Client: Which surface of the target, the mRNA interferase YafQ, does this nanobody cover? Here are the sequences.

Target: MLRAVTTNQFEKDIKLAKKRGKDLNRIFHLMKLLLNEETIPLKHRDHSLSGTYVNRRECHIEPDWLLIYKLGSEEIIFERTGTHSDLFK

Starting nanobody: QVQLQESGGGLVQAGGSLRLSCTTSGFTSIFDVLSWFRQAPGEEREFVGAIHWRFGLTDYADSVEGRFTISRDNAKNTFYLQMNSLKTEDTAVYYCARRPYYFSSISDENAYDVWGQGTQVTVSS

Co-folded model of the target and the binder:
């Protein structure tokens, strides 16, 4: 099981998602799968990123609700969550 | 093993205020949720409010929203229930409780695996 780390911005992103009425159980469940190194269901379209988010990965909680994280050997860093507009301008 | 301890209960007049404290010995994960429940004599235990410890997110039962506030002090491993505009209907034993995950309704008491001993709050008219 990886050690889970959250950034300050990720914590702000979570608060915004709650304010917008999102079901936080959905993102927390996905985060649990990731930190336990479990198989991610194909519907979440987990994949690598490039550009601004080079060396990060992206999952879809919903079609326009994303989770961006950085995967290390012993830790996982949850960096951002939000819409495409929130995260990619 | 995680342990919880409540304090701050007592007798208070209707319209008054009281602050309860709950100290935790630790946490299981970043997903830990800490909550207040209450039980009046002859009633089922009911959800009062919760805080997601890592993220500071709060939720409240409709009956207390606007009157009760949950806050935390990370340095003291303590969270609080500030109760304002108290009513006689708020008379109950108040329990703090912990659940390690947020995967069911936050009010589902069966998801909570650690409970405090309870503290009596009595609101007189």
């Amino acid at each position: 099981m990886l050690r889970a780390v959250t950034t300050n911005q990720f914590e702000k992103d979570i608060k915004l998602a709650k304010k917008r009425g999102k079901d936080l159980n959905r993102i927390f469940h996905l985060m649990k799968l990731l930190l336990n190194e479990e198989t991610i269901p194909l519907k979440h379209r987990d994949h690598s990123l490039s550009g601004t988010y080079v060396n990060r990965r992206e999952c879809h909680i919903e079609p326009d609700w994303l989770l961006i994280y950085k995967l290390g050997s012993e830790e996982i860093i949850f960096e951002r969550t939000g819409t495409h507009s929130d995260l990619f301008k | 093993q995680v342990q919880l301890q409540e304090s701050g209960g007592g007798l208070v007049q209707a319209g008054g205020s009281l602050r309860l404290s709950c100290t935790t010995s630790g946490f299981t994960s970043i997903f830990d949720v800490l909550s207040w429940f209450r039980q009046a004599p002859g009633e089922e235990r009911e959800f009062v409010g919760a805080i997601h410890w890592r993220f500071g997110l709060t939720d409240y039962a409709d009956s207390v929203e606007g009157r009760f506030t949950i806050s935390r002090d990370n340095a003291k491993n303590t969270f609080y229930l500030q109760m304002n505009s108290l009513k006689t209907e708020d008379t109950a034993v108040y329990y703090c409780a912990r659940r390690p995950y947020y995967f069911s309704s936050i009010s589902d008491e069966n998801a909570y695996d650690v409970w405090g001993q309870g503290t009596q709050v009595t609101v007189s008219s």

Consultant: A mostly helical face, where the target's hydrophobic Phe10, Ile14, Phe28, Met31 and Leu35 lie among the charged Glu11, Lys15, Lys18 and Lys32, beside a strand carrying Ala4 and Thr6. Numbering is sequential along each chain, with no antibody scheme. Every structure and effect on binding here is a computed judgment, not a measurement. Each variant is compared with the template, the best design so far.

Client: What about valine in place of Leu57, in CDR2?

Consultant: Leu57 rests against the target's Lys15 and Lys18. The change is predicted to strengthen binding and enters the template. Valine keeps both contacts and adds target Leu24, so its compact, branched shape may fit more snugly.

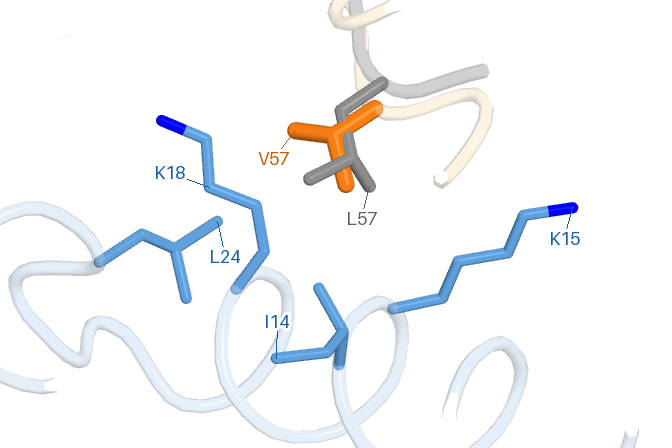
Valine (orange) in place of Leu57 (gray), with target Ile14, Lys15, Lys18 and Leu24 in blue. Here and below, any dashes link polar atoms that lie close in one sampled model; the text follows the consensus of the predictions, so the two can differ.

Client: And leucine in place of Arg54?

Consultant: This CDR2 arginine hydrogen-bonds to target Thr6. The variant is a far poorer predicted binder, with no reliable placement on the target. Leucine's side chain cannot form that bond, which may be part of the cost.

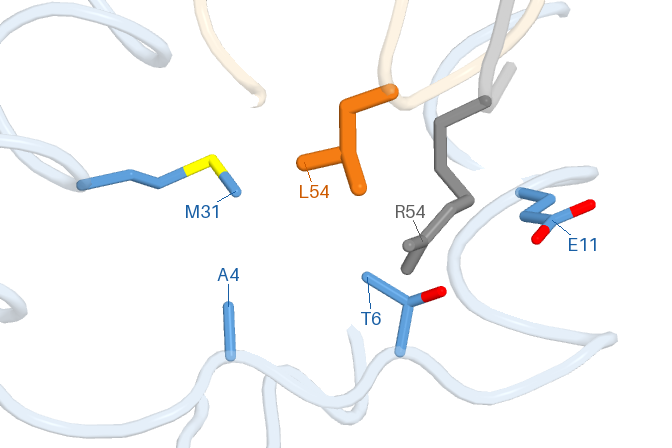
Leucine in place of Arg54, with target Ala4, Thr6, Glu11 and Met31.

Client: Tyrosine in place of Arg54, with aspartate in place of Tyr102?

Consultant: Arg54 bonds to target Thr6, while Tyr102, in CDR3, only grazes target Asn25. The pair is predicted to weaken binding. Tyr54 lies against Thr6 without the hydrogen bond, Asp102 remains marginal, and the nanobody's Phe55 loses target Glu11. The missing bond is a plausible cause, though either change could contribute.

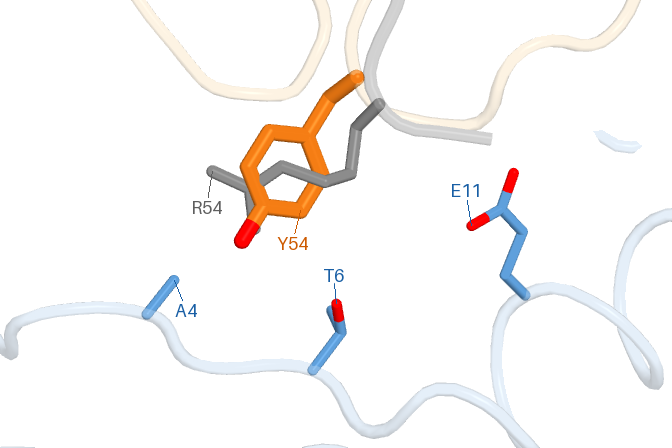
Tyrosine in place of Arg54, with target Ala4, Thr6 and Glu11.

Client: How about aspartate in place of both Tyr101 and Phe103?

Consultant: In CDR3, Tyr101 contacts target Lys32, and Phe103 covers target Asn25, Phe28, His29 and Lys32. This is a better predicted binder, and both changes carry forward. Asp103 forms a salt bridge with Lys32, Asp101 hardly reaches it, and the nanobody's Tyr102 settles against Asn25. Negative charge near the lysine probably helps, but neither change can be credited alone.

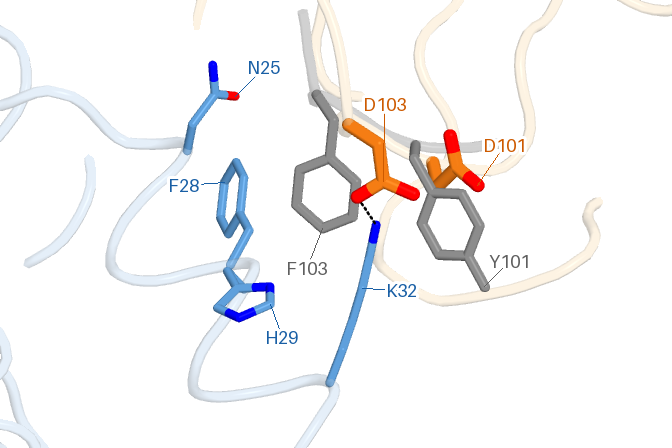
Aspartates in place of Tyr101 and Phe103, with target Asn25, Phe28, His29 and Lys32.

Client: What does valine in place of Phe31 do?

Consultant: Phe31, in CDR1, sits against target Phe28, Met31 and Lys32. Predicted binding weakens sharply. Valine keeps Phe28 and Met31 but loses Lys32, as does the nanobody's Asp103. New contacts elsewhere, including a salt bridge from Arg54 to target Glu11, do not compensate. Valine seems too small to replace the ring.

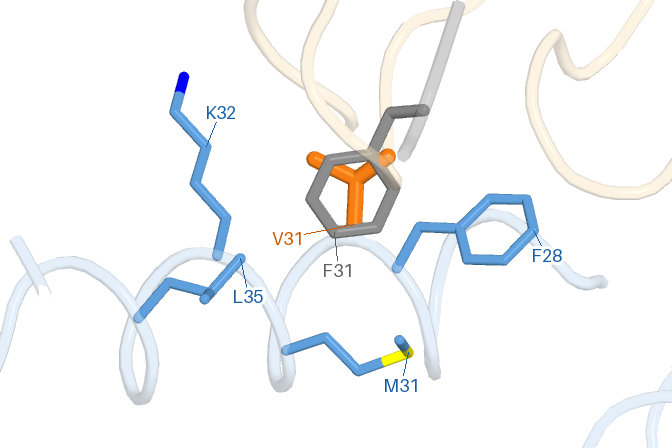
Valine in place of Phe31, with target Phe28, Met31, Lys32 and Leu35.

Client: And tryptophan in place of Val57?

Consultant: Val57 touches target Lys15, Lys18 and Leu24. The variant is a much poorer predicted binder. Tryptophan gives up Lys15 and reaches target Ile14 and Phe28, while the nanobody's Tyr102 loses Leu24. The large ring may crowd its neighbors.

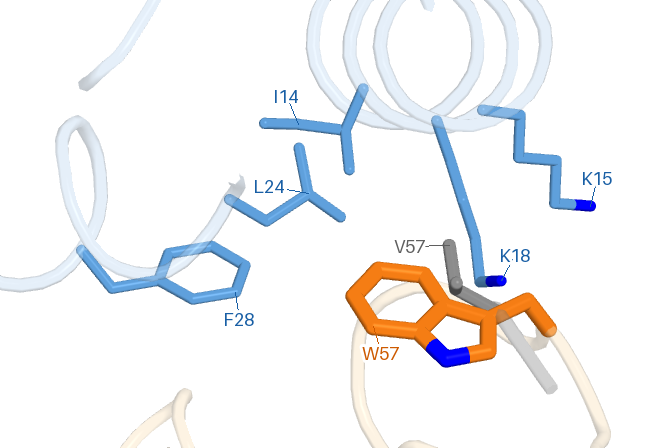
Tryptophan in place of Val57, with target Ile14, Lys15, Lys18, Leu24 and Phe28.

Client: Lysine in place of Tyr102?

Consultant: In this template, Tyr102 lies across target Leu24, Asn25 and Phe28. The change is predicted to weaken binding. Lysine finds no lasting contact, although the nanobody's Asp101 gains a salt bridge to target Lys32. This partly hydrophobic patch probably suits a ring better than a flexible, charged chain.

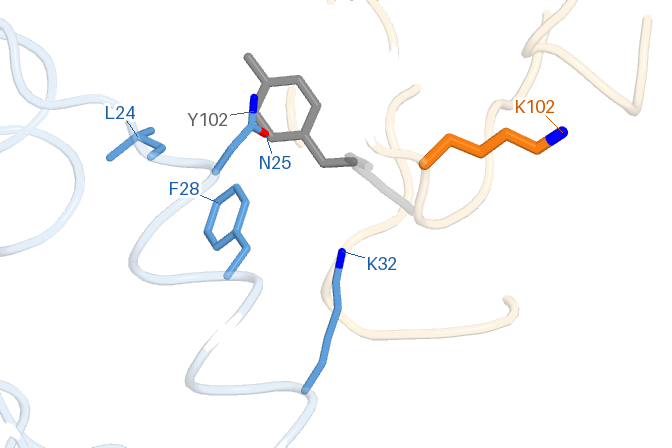
Lysine in place of Tyr102, with target Leu24, Asn25, Phe28 and Lys32.

Client: What about arginine in place of Phe31?

Consultant: The ring it replaces meets target Phe28, Met31 and Lys32. Predicted binding is far weaker, and no dependable bound arrangement emerges. A positive charge is likely unwelcome between hydrophobic side chains and a lysine.

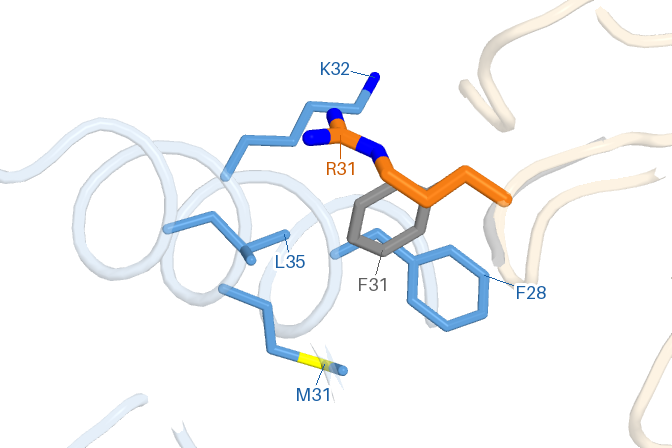
Arginine in place of Phe31, laid onto the earlier design's pose, with target Phe28, Met31, Lys32 and Leu35.

Client: Isoleucine in place of Val57, plus tryptophan in place of Thr58?

Consultant: Val57 contacts target Lys15, Lys18 and Leu24, and its CDR2 neighbor Thr58 just brushes Lys18. Together the changes give a poorer predicted binder. Isoleucine retains only Lys18, and tryptophan scarcely engages it. The fit at position 57 appears disturbed, but either change might be responsible.

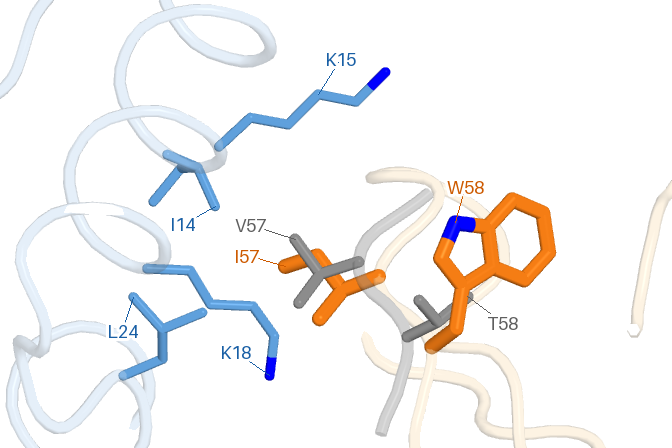
Isoleucine in place of Val57 and tryptophan in place of Thr58, with target Ile14, Lys15, Lys18 and Leu24.

Client: And leucine in place of Phe31, with alanine in place of Asp103?

Consultant: Phe31 leans on target Phe28, Met31 and Lys32, and Asp103 pairs with that lysine's charge. The variant is predicted to weaken binding. Leucine trades Phe28 for target Leu35, and alanine only skims target His29. The nanobody's Asp101 takes over the salt bridge, which may soften the loss, but the two changes cannot be separated here.

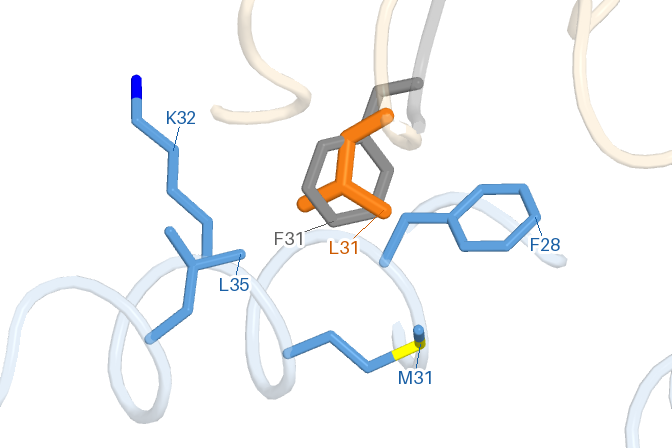
Leucine in place of Phe31, with target Phe28, Met31, Lys32 and Leu35.

Client: How does tryptophan in place of Phe55 fare?

Consultant: Phe55, in CDR2, nestles among target Thr6, Phe10, Glu11, Ile14 and Phe28. The change is predicted to weaken binding greatly. Tryptophan loses Thr6 and Phe10, although the nanobody's Arg54 gains a salt bridge with Glu11. The larger ring probably cannot seat as deeply.

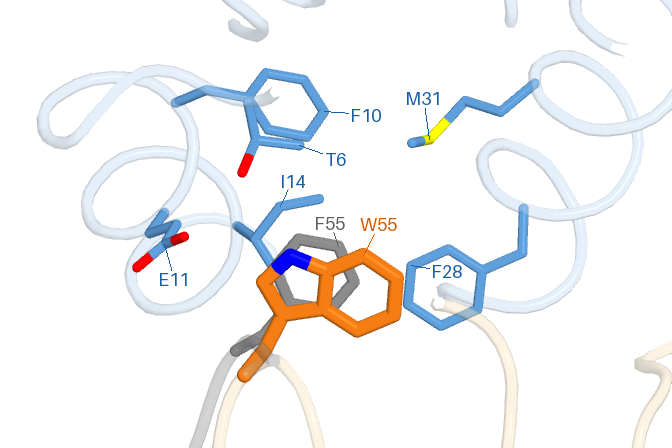
Tryptophan in place of Phe55, with target Thr6, Phe10, Glu11, Ile14 and Phe28.

Client: Tyrosine in place of Phe31?

Consultant: Phe31's partners are still target Phe28, Met31 and Lys32. This is a far poorer predicted binder, and its position on the target is uncertain. Tyrosine adds only a hydroxyl, so the site may lack room or a hydrogen-bonding partner for it.

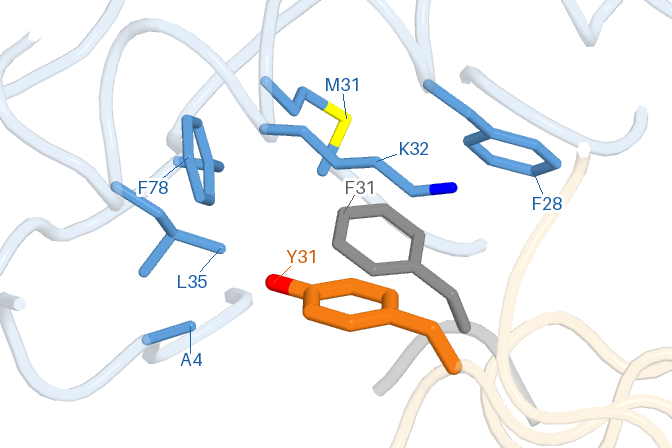
Tyrosine in place of Phe31, laid onto the earlier design's pose, with target Ala4, Phe28, Met31, Lys32, Leu35 and Phe78.

Client: What about glutamine in place of Phe55?

Consultant: Phe55 spans target Thr6, Phe10, Glu11, Ile14 and Phe28. Predicted binding falls steeply, leaving no trustworthy model of the complex. A polar amide is presumably a poor substitute for a ring in such hydrophobic surroundings.

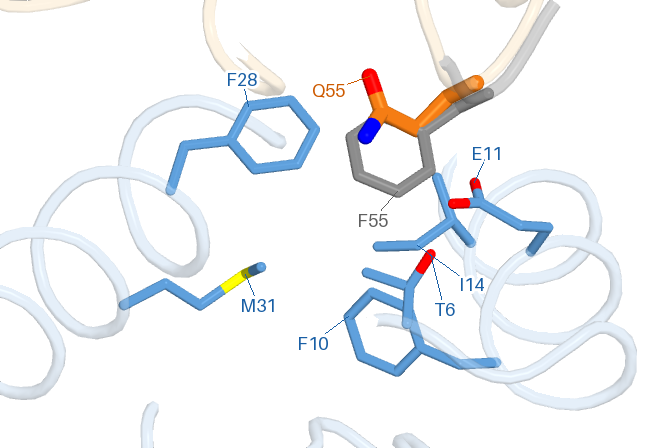
Glutamine in place of Phe55, with target Thr6, Phe10, Glu11, Ile14 and Phe28.

Client: Aspartate in place of Phe31, together with histidine in place of Arg54?

Consultant: Phe31 contacts target Phe28, Met31 and Lys32, while Arg54 bonds to target Thr6 and lies along Glu11. The variant is a much poorer predicted binder and cannot be placed reliably. Both hydrophobic packing and hydrogen bonding probably suffer, in unknown proportions.

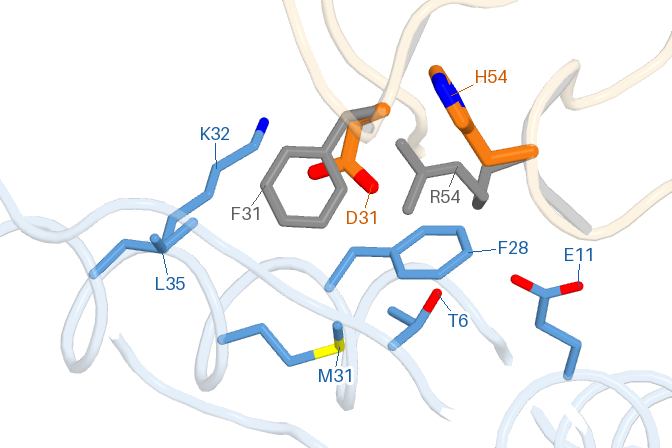
Aspartate in place of Phe31 and histidine in place of Arg54, laid onto the earlier design's pose, with target Thr6, Glu11, Phe28, Met31 and Lys32.

Client: And asparagine in place of Arg54?

Consultant: Arginine again reaches target Thr6 and Glu11. The change is predicted to weaken binding. Asparagine loses the hydrogen bond and only brushes Glu11. The nanobody's Phe55 also loses both those residues, and its Asp103 loses the salt bridge. Polarity alone seems insufficient without arginine's length and charge.

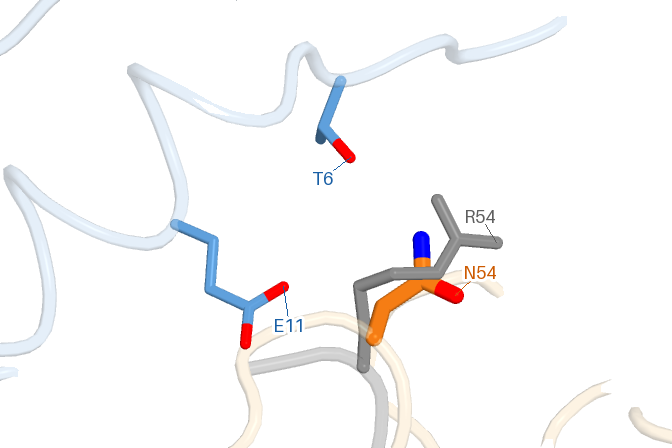
Asparagine in place of Arg54, with target Thr6 and Glu11.

Client: Isoleucine in place of His52?

Consultant: His52, in CDR2, rests on target Phe28. The change is predicted to strengthen binding and joins the template. Isoleucine touches the same residue, and the salt bridge from Asp103 to target Lys32 disappears, so the contacts do not explain the gain. A nonpolar side chain may simply suit Phe28 better.

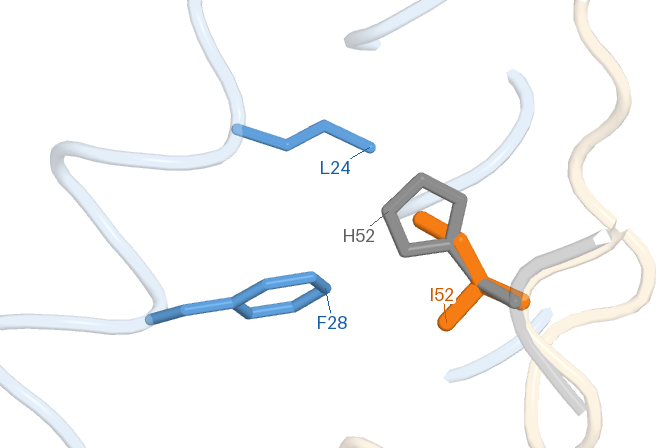
Isoleucine in place of His52, with target Leu24 and Phe28.

Client: What does glutamine in place of Phe31 do?

Consultant: Phe31 now touches target Leu35 as well as Phe28, Met31 and Lys32. The variant is a far poorer predicted binder, with no convincing docked arrangement. That fits a site that disfavors polar groups.

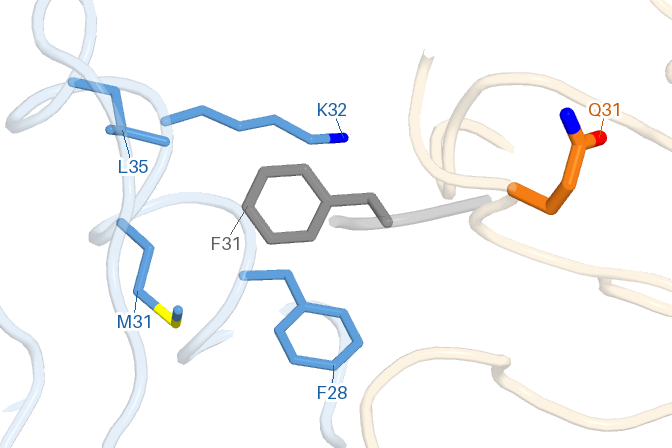
Glutamine in place of Phe31, laid onto the earlier design's pose, with target Phe28, Met31, Lys32 and Leu35.

Client: And leucine in place of Phe31, on its own?

Consultant: Phe31 has those same partners, and the change is predicted to weaken binding substantially. Leucine keeps them all, but contacts shift elsewhere. Among other differences, Arg54 gains a salt bridge to target Glu11, the nanobody's Asp59 loses one to target Lys18, and its Tyr102 leaves target Leu24. Touching the same residues apparently does not reproduce the fit of a flat ring.

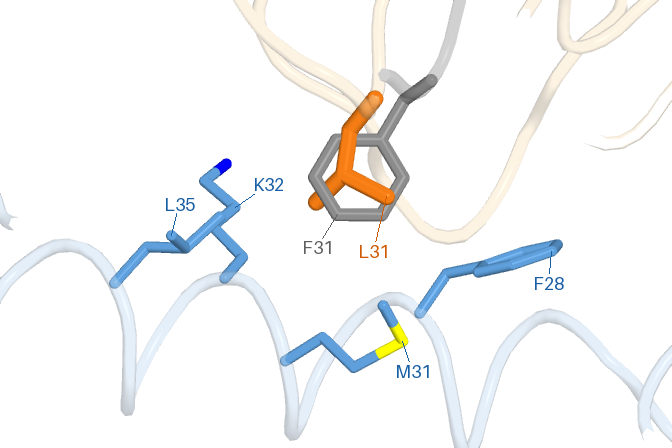
Leucine in place of Phe31, with target Phe28, Met31, Lys32 and Leu35.

Client: How about threonine in place of Gly56?

Consultant: This CDR2 glycine makes only glancing contact with target Lys15. Predicted binding is about the same, so the template keeps glycine. Threonine is equally peripheral, which probably explains the indifference.

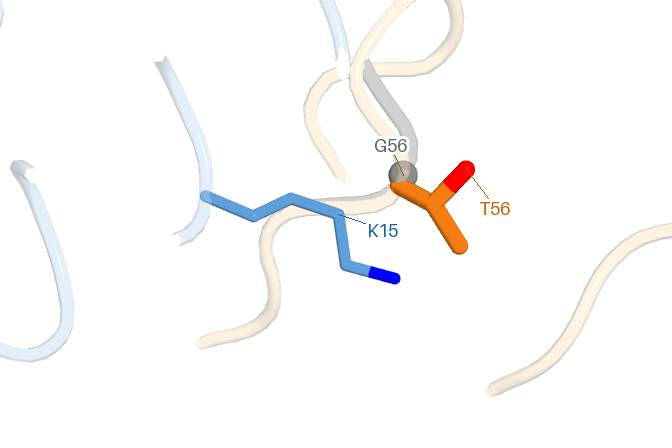
Threonine in place of Gly56, with target Lys15.

Client: Which design comes out best overall?

Consultant: The one with isoleucine in place of His52, valine in place of Leu57, and aspartates in place of Tyr101 and Phe103. It is a far better predicted binder than the start, and its interface is modelled with confidence.

Final nanobody: QVQLQESGGGLVQAGGSLRLSCTTSGFTSIFDVLSWFRQAPGEEREFVGAIIWRFGVTDYADSVEGRFTISRDNAKNTFYLQMNSLKTEDTAVYYCARRPDYDSSISDENAYDVWGQGTQVTVSS

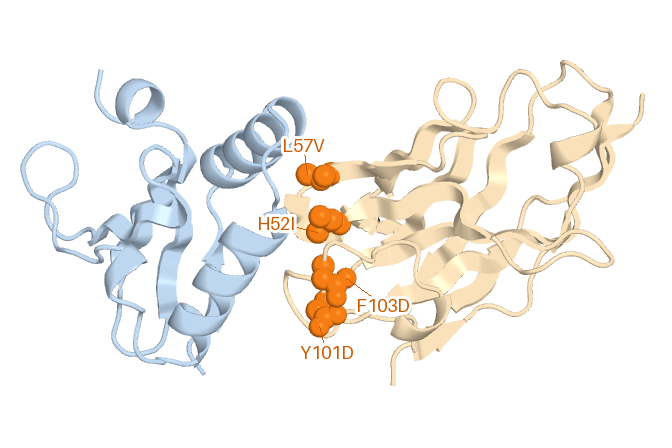
The whole final complex, with the target pale blue, the nanobody pale orange and the side chains that differ from the start as orange spheres.

Client: So what does this target want from a binder?

Consultant: The predictions favor two phenylalanines at the core: Phe31 against target Phe28, Met31, Lys32 and Leu35, and Phe55 against target Thr6, Phe10, Glu11, Ile14 and Phe28. Beside them, they favor arginine at 54 to hydrogen-bond with target Thr6, nonpolar isoleucine at 52 on target Phe28, compact valine at 57, and tyrosine at 102 over target Leu24, Asn25 and Phe28.

Acidic side chains appear to suit the target's lysines, with caveats. The nanobody's Asp59 pairs with target Lys18 but is never varied, and the aspartates at 101 and 103 are favored as a pair, though neither forms a salt bridge in the final model.

The predictions argue against bulk at 57, lysine at 102, and shorter or uncharged side chains at 54. Above all, they discourage replacing either phenylalanine, even with a close aromatic relative such as tyrosine at 31 or tryptophan at 55.